Target, a DUF721 domain-containing protein from unclassified Acidobacteriota (possibly a single domain of it): MIPIHDVLPTALAGLLRNAPLTPEKVAFAWRLAVGPATARATTVDLRDGVLHVRGKDAAWCREIERSAAEIRHRLNTSLGASLIRFISVEMQ

Starting binder, a nanobody (VHH): QLQLVESGGGLVQAGGSMRLSCAASGTFIADVMGWHRQAPGKQRELVAKILGFLIHQDDSVKGRFTISRDNTKNTVYLQMNSLKVEDTAVYYCAASDIDSDYPDYWGQGTQVTVSS

Folding the sequences together gives this model.
Amino acid sequence: MIPIHDVLPTALAGLLRNAPLTPEKVAFAWRLAVGPATARATTVDLRDGVLHVRGKDAAWCREIERSAAEIRHRLNTSLGASLIRFISVEMQ
Amino acid sequence: QLQLVESGGGLVQAGGSMRLSCAASGTFIADVMGWHRQAPGKQRELVAKILGFLIHQDDSVKGRFTISRDNTKNTVYLQMNSLKVEDTAVYYCAASDIDSDYPDYWGQGTQVTVSS
């Protein structure tokens, strides 16, 4: 249930899935999954199937944790594979 | 600047439902929108706020209130179900930057009164 202006066009989804797995690809997928404002306020690092998210706001960090299953689904869908097993959220 | 205008308040019996709307107009779209409320003699308190699909809400309203946002109309809604007398308050629409601890913009408020 993503707002219409946040929907990834089919052509862009294909390009994202086929691009090499880089920190930039992970960051781009993150921005698509959580939106530009949330992405601006967080940083991400994918290591060994765990996406490490660091945020500045405790309330939104808690809500990211509570939404982790949905976010992980969005990320793995955008990335075209089950690359992310778990999302770990930390305060910075 | 951003202007916020609430509508939909009024009188309702306990157990009833009500939907508040807040239309935003101005030069930008705020990161976070939400609802606060203030009962007589009490401090204004957060009810719920929304950032994209992320929702944060006060425990006292979980399961009863639902916040949603329509960015095409720049409008945020609060669906209030199973209303209780203690929900009686002035409800304020609020908007902020993601980095703000407190809302930067406020509406004028709409009265919600729940009778027993």

The site is largely helical and lies within target residues Ala33–Ala41 and Lys56–Arg74. Binder residues Val32, Lys49, Leu51, Leu54 and His56 initially surround target Trp60. Numbering is sequential along each chain. All structures and binding outcomes here are computed rather than measured. Each candidate is compared with the template, the best design so far.

## Candidate 1

Leu51→Ile in binder CDR2 scores below the template. Leucine rests against target Trp60, whereas the variant cannot be placed reliably. Branching nearer the backbone may fit poorly beside the indole.

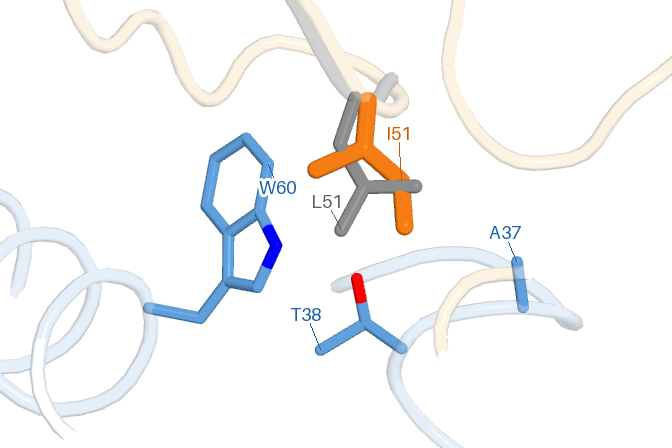
Leu51→Ile, with the old side chain gray, the new one orange, and target Ala37, Thr38 and Trp60 blue. The close-ups each come from a single predicted structure, whose polar contacts are dashed; only those that persist from model to model count as bonds in the text.

## Candidate 2

Ile98→Tyr in CDR3 is computed to be unfavorable. Isoleucine covers target Ala37 and Ala41; with tyrosine, the binding geometry is uncertain. An aromatic ring may be hard to accommodate against this helix.

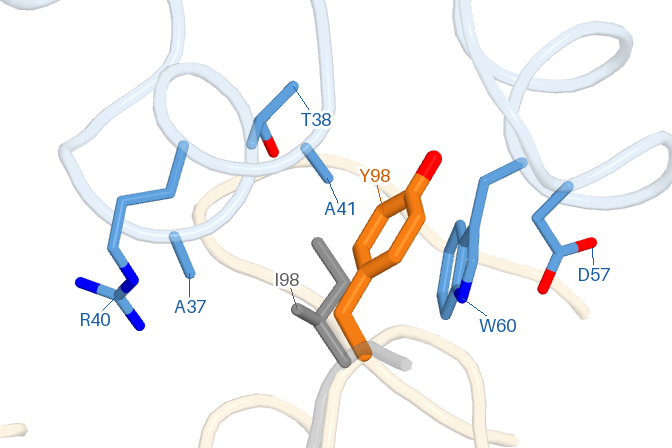
Ile98→Tyr with target Ala37, Arg40, Ala41 and Trp60.

## Candidate 3

Predicted binding is much weaker with Asp31→Tyr in CDR1. Aspartate contacts target Ala37 and forms a salt bridge with Arg40. The variant has no dependable model, but neutral tyrosine cannot preserve that charge pair, a likely cost.

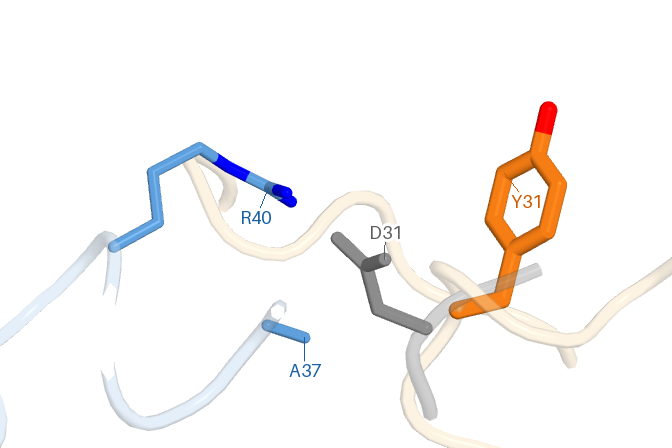
Asp31→Tyr superimposed on the template pose, with target Ala37 and Arg40.

## Candidate 4

Val32→Ile in CDR1 scores far below the template. Valine touches target Trp60, possibly leaving no room for another carbon, although the variant's contacts remain unresolved.

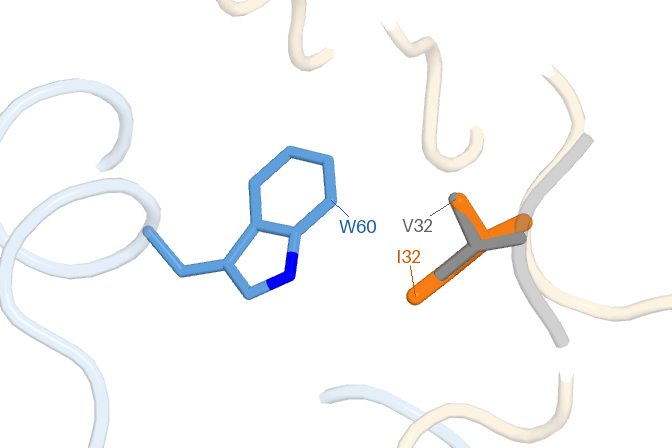
Val32→Ile with target Trp60.

## Candidate 5

Gln57→Tyr in CDR2 is predicted to be very harmful. Glutamine has no persistent contact with the target and the variant's placement is uncertain, so contacts do not explain the loss.

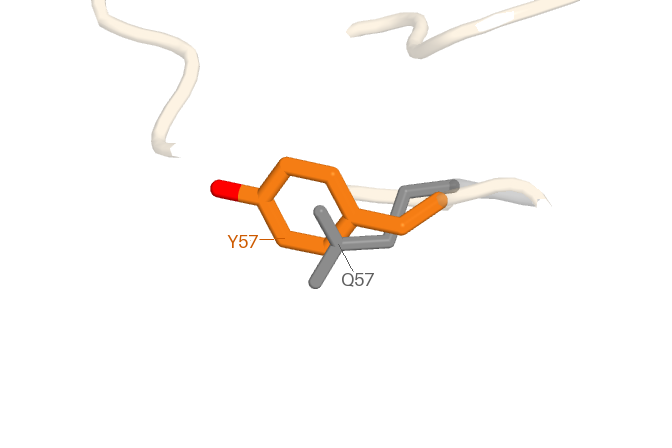
Gln57→Tyr superimposed on the template pose, with no target residue near enough to draw.

## Candidate 6

With His56→Phe in CDR2, the modelled interface deteriorates sharply. Histidine lies against target Trp60 and Glu63 and hydrogen-bonds to the latter. Phenylalanine's ring cannot form that bond, which may be why no convincing complex emerges.

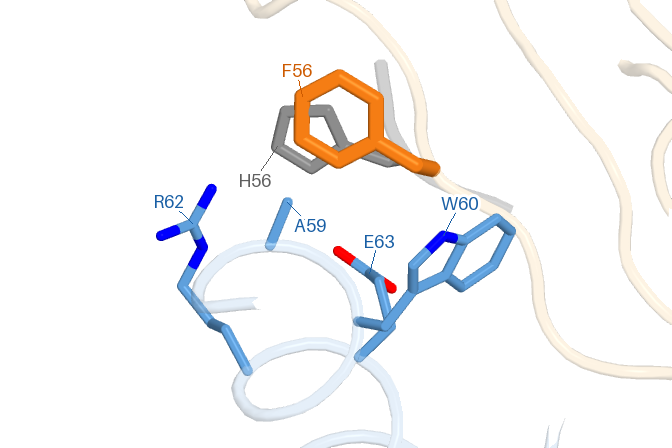
His56→Phe with target Ala59, Trp60, Arg62 and Glu63.

## Candidate 7

Phe53→Val in CDR2 is computed to be strongly unfavorable. The phenyl ring meets target Ile71 and Arg74. Valine is probably too short to reach them, though its position is not established.

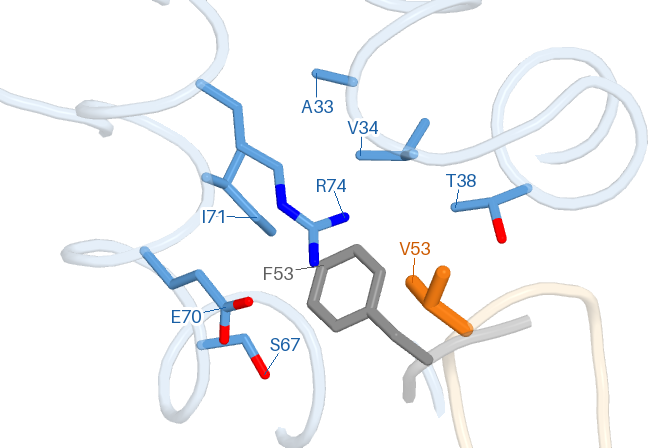
Phe53→Val with target Val34, Ser67, Ile71 and Arg74.

## Candidate 8

Predicted binding is far weaker for Ile98→Met in CDR3. Packing against target Ala37 and Ala41 gives way to an ill-defined complex. A long, flexible side chain may suit this surface less than a compact, branched one.

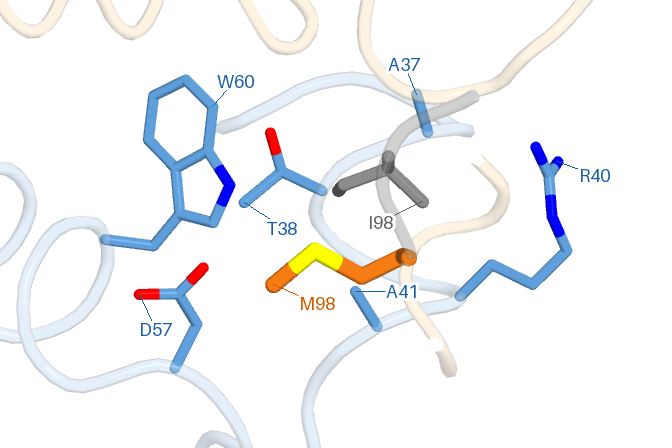
Ile98→Met with target Ala37, Arg40, Ala41 and Trp60.

## Candidate 9

Ile98→Val in CDR3 scores far above the template. Valine retains contact with target Ala41 but gives up Ala37, while binder Leu54 gains contact with target Glu63. Removing one carbon while keeping the β-branch may let the neighboring loops settle more closely. The substitution enters the template.

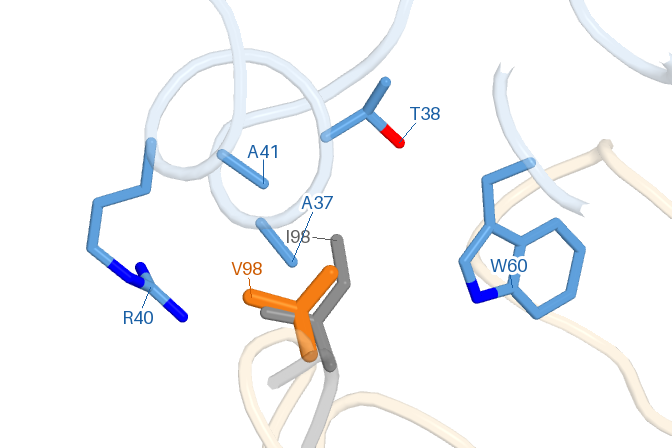
Ile98→Val with target Ala37, Arg40, Ala41 and Trp60.

## Candidate 10

Phe53→Asp in CDR2 is predicted to be very harmful. In the current template, the ring contacts target Val34, Ser67, Ile71 and Arg74; aspartate only grazes Arg74. Binder Asp31 and His56 also lose their packing against target Ala37 and Trp60, respectively. Binder Lys49 gains a salt bridge to target Asp57, and binder Leu51 reaches target Ala37, but these apparently cannot replace the lost hydrophobic burial.

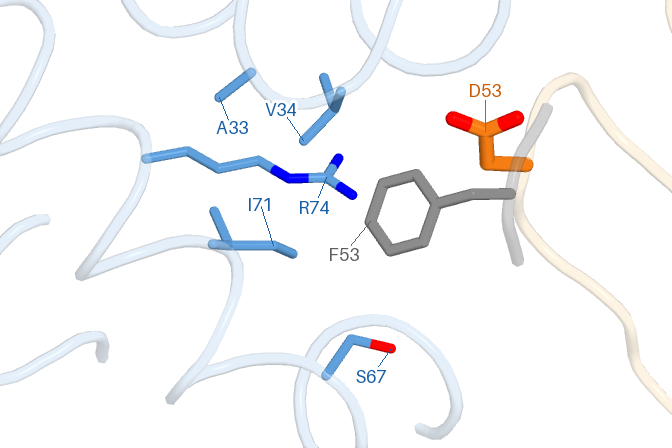
Phe53→Asp with target Val34, Ser67, Ile71 and Arg74.

## Candidate 11

The modelled interface deteriorates with Ile55→Lys in CDR2. Both residues merely brush target Trp60 and Glu63, but binder His56 loses its packing against Trp60, suggesting an indirect effect through the loop.

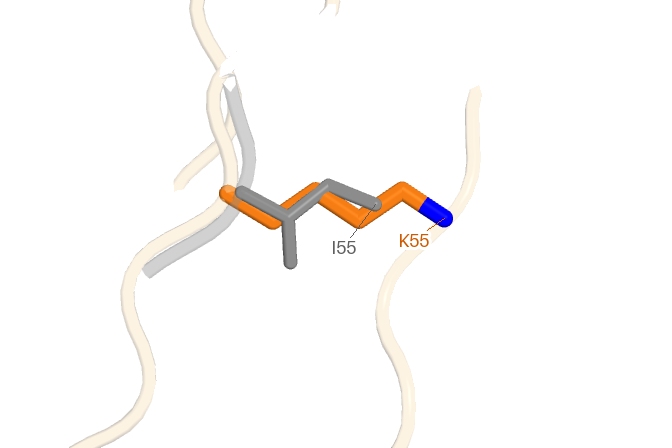
Ile55→Lys, with no target residue near enough to draw.

## Candidate 12

Lys49→Phe in CDR2 scores far below the template. Lysine lies against target Trp60, while the variant lacks a credible binding mode. A rigid ring may not fit where the flexible chain does.

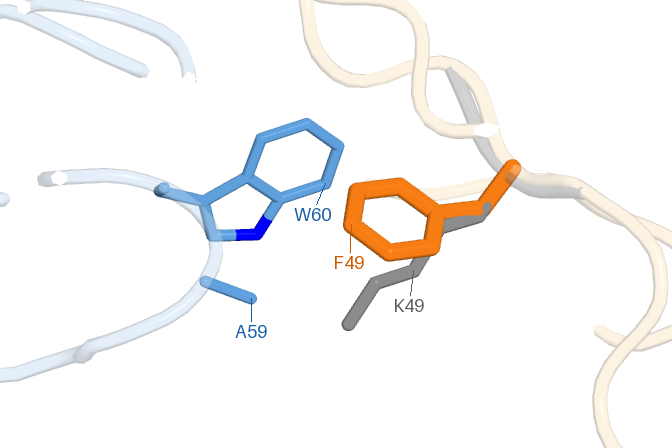
Lys49→Phe superimposed on the template pose, with target Ala59 and Trp60.

## Candidate 13

With Leu54→Tyr in CDR2, predicted binding is much weaker. Leucine nestles among target Trp60, Glu63 and Ile64. The variant is not reliably positioned, plausibly because tyrosine overfills this space.

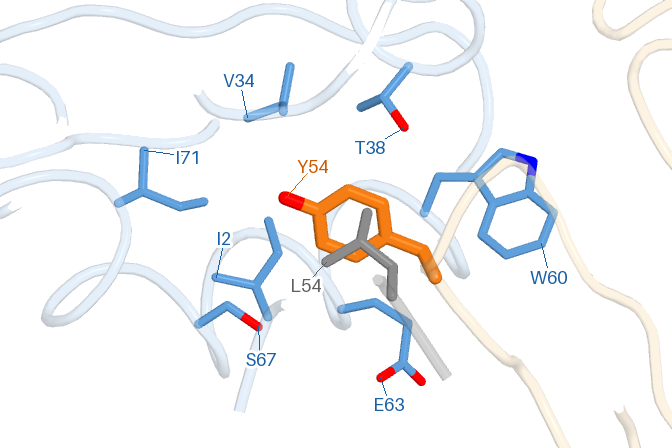
Leu54→Tyr with target Val34, Thr38, Trp60 and Glu63.

## Candidate 14

Ile50→Leu in CDR2 is computed to be highly unfavorable. Isoleucine makes only marginal contact with target Trp60, and the variant's interface is unresolved. Contacts offer little explanation; the residue may instead support the loop's shape.

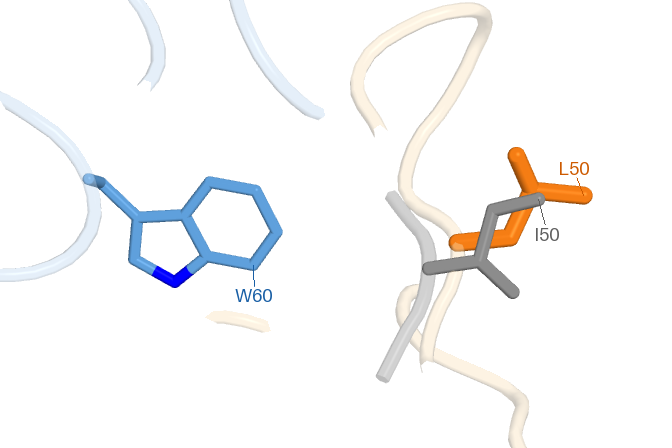
Ile50→Leu with target Trp60.

## Candidate 15

Asp99→Ile in CDR3 is predicted to be harmful. A glancing contact with target Ala41 is exchanged for one with target Lys56, which does not clearly account for the result. Isoleucine may leave nonpolar surface exposed.

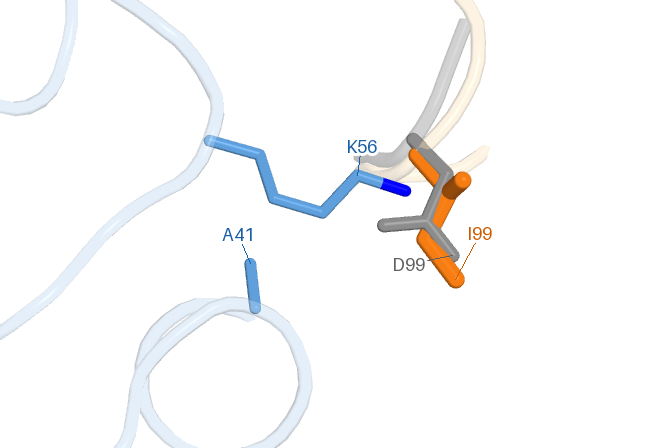
Asp99→Ile with target Ala41 and Lys56.

## Candidate 16

For Phe53→Tyr in CDR2, the modelled interface deteriorates greatly. No trustworthy arrangement replaces the ring's contacts with target Val34, Ser67, Ile71 and Arg74. The added hydroxyl may be too bulky or too costly to bury.

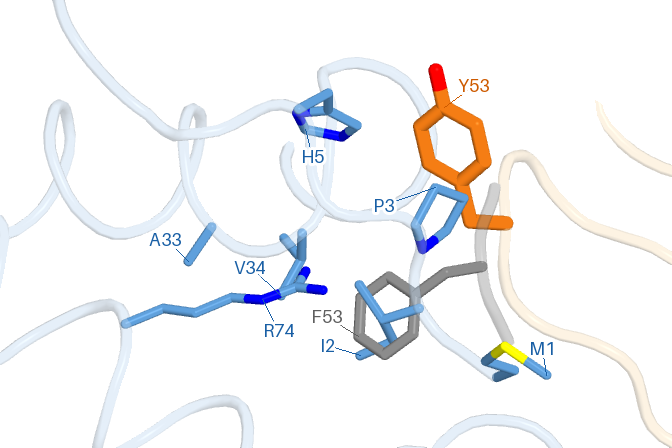
Phe53→Tyr with target Ile2, Pro3, Val34 and Arg74.

## Candidate 17

Predicted binding is much stronger with Gly52→Asp in CDR2. Glycine has no lasting target contact. Aspartate sits against target Gly35 and Ala37 and hydrogen-bonds to the backbone of Ala37 and Thr38 and to the Thr38 side chain. Binder Leu51 also gains contact with target Ala37. The carboxylate probably caps the start of the target helix, where backbone NH groups lack helical partners. The template now carries Asp52 alongside Val98.

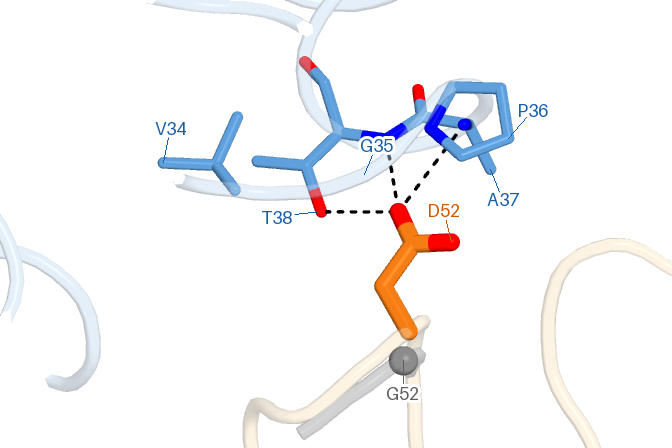
Gly52→Asp with target Gly35, Pro36, Ala37 and Thr38.

## Candidate 18

Ile50→Trp in CDR2 scores far below the template. Isoleucine only skims target Trp60, and the variant's contacts cannot be assigned. As with leucine here, disturbed packing within the binder is a possible cause.

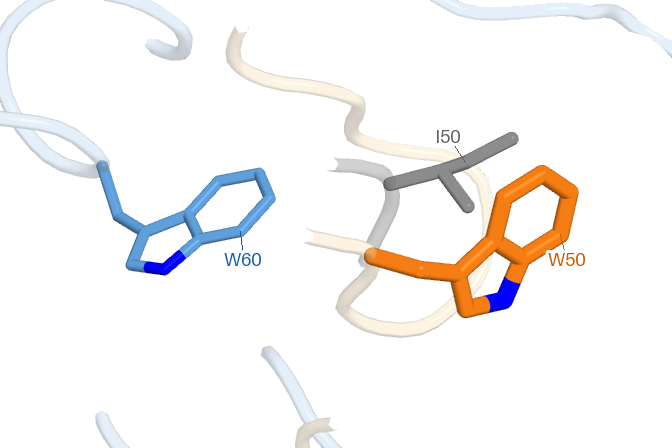
Ile50→Trp with target Trp60.

## Candidate 19

His56→Glu in CDR2 is computed to be unfavorable. Histidine contacts target Ala59, Trp60 and Glu63 and hydrogen-bonds to Glu63; glutamate keeps only Trp60. The missing bond and repulsion between carboxylates probably both contribute.

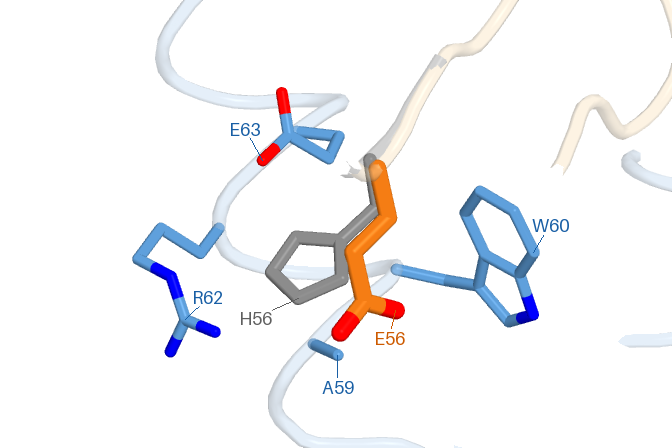
His56→Glu with target Ala59, Trp60, Arg62 and Glu63.

## Resulting design and target preferences

The best design, Gly52→Asp/Ile98→Val, scores far above the starting nanobody and has a confidently predicted interface.

Its sequence: QLQLVESGGGLVQAGGSMRLSCAASGTFIADVMGWHRQAPGKQRELVAKILDFLIHQDDSVKGRFTISRDNTKNTVYLQMNSLKVEDTAVYYCAASDVDSDYPDYWGQGTQVTVSS

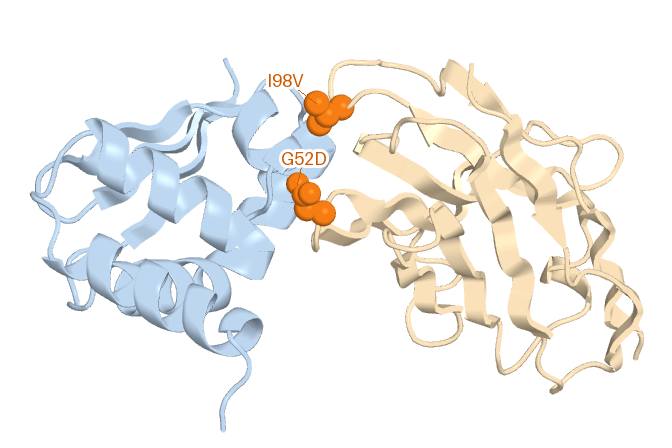
The whole complex, with the target pale blue, the binder pale orange and the Gly52→Asp/Ile98→Val side chains as orange spheres.

The predictions favor a binder that encloses target Trp60 with the aliphatic side chains of Val32, Lys49, Leu51 and Leu54, and sets Phe53 against target Val34, Ser67, Ile71 and Arg74. Against target Ala41, compact valine is preferred at binder position 98. Polar interactions border this packing: binder Asp52 hydrogen-bonds to target Ala37 and Thr38, binder Asp31 pairs with target Arg40, and binder His56 hydrogen-bonds to target Glu63.

On the binder, the predictions disfavor the aromatic replacements tried at 31, 49, 50, 54, 56, 57 and 98, methionine at 98, and smaller or more polar residues at 53. They also argue against Lys55, Glu56 and Ile99, and even against conservative aliphatic exchanges at 32, 50 and 51. Overall, they favor precise fit and well-placed hydrogen-bond partners over added hydrophobic bulk.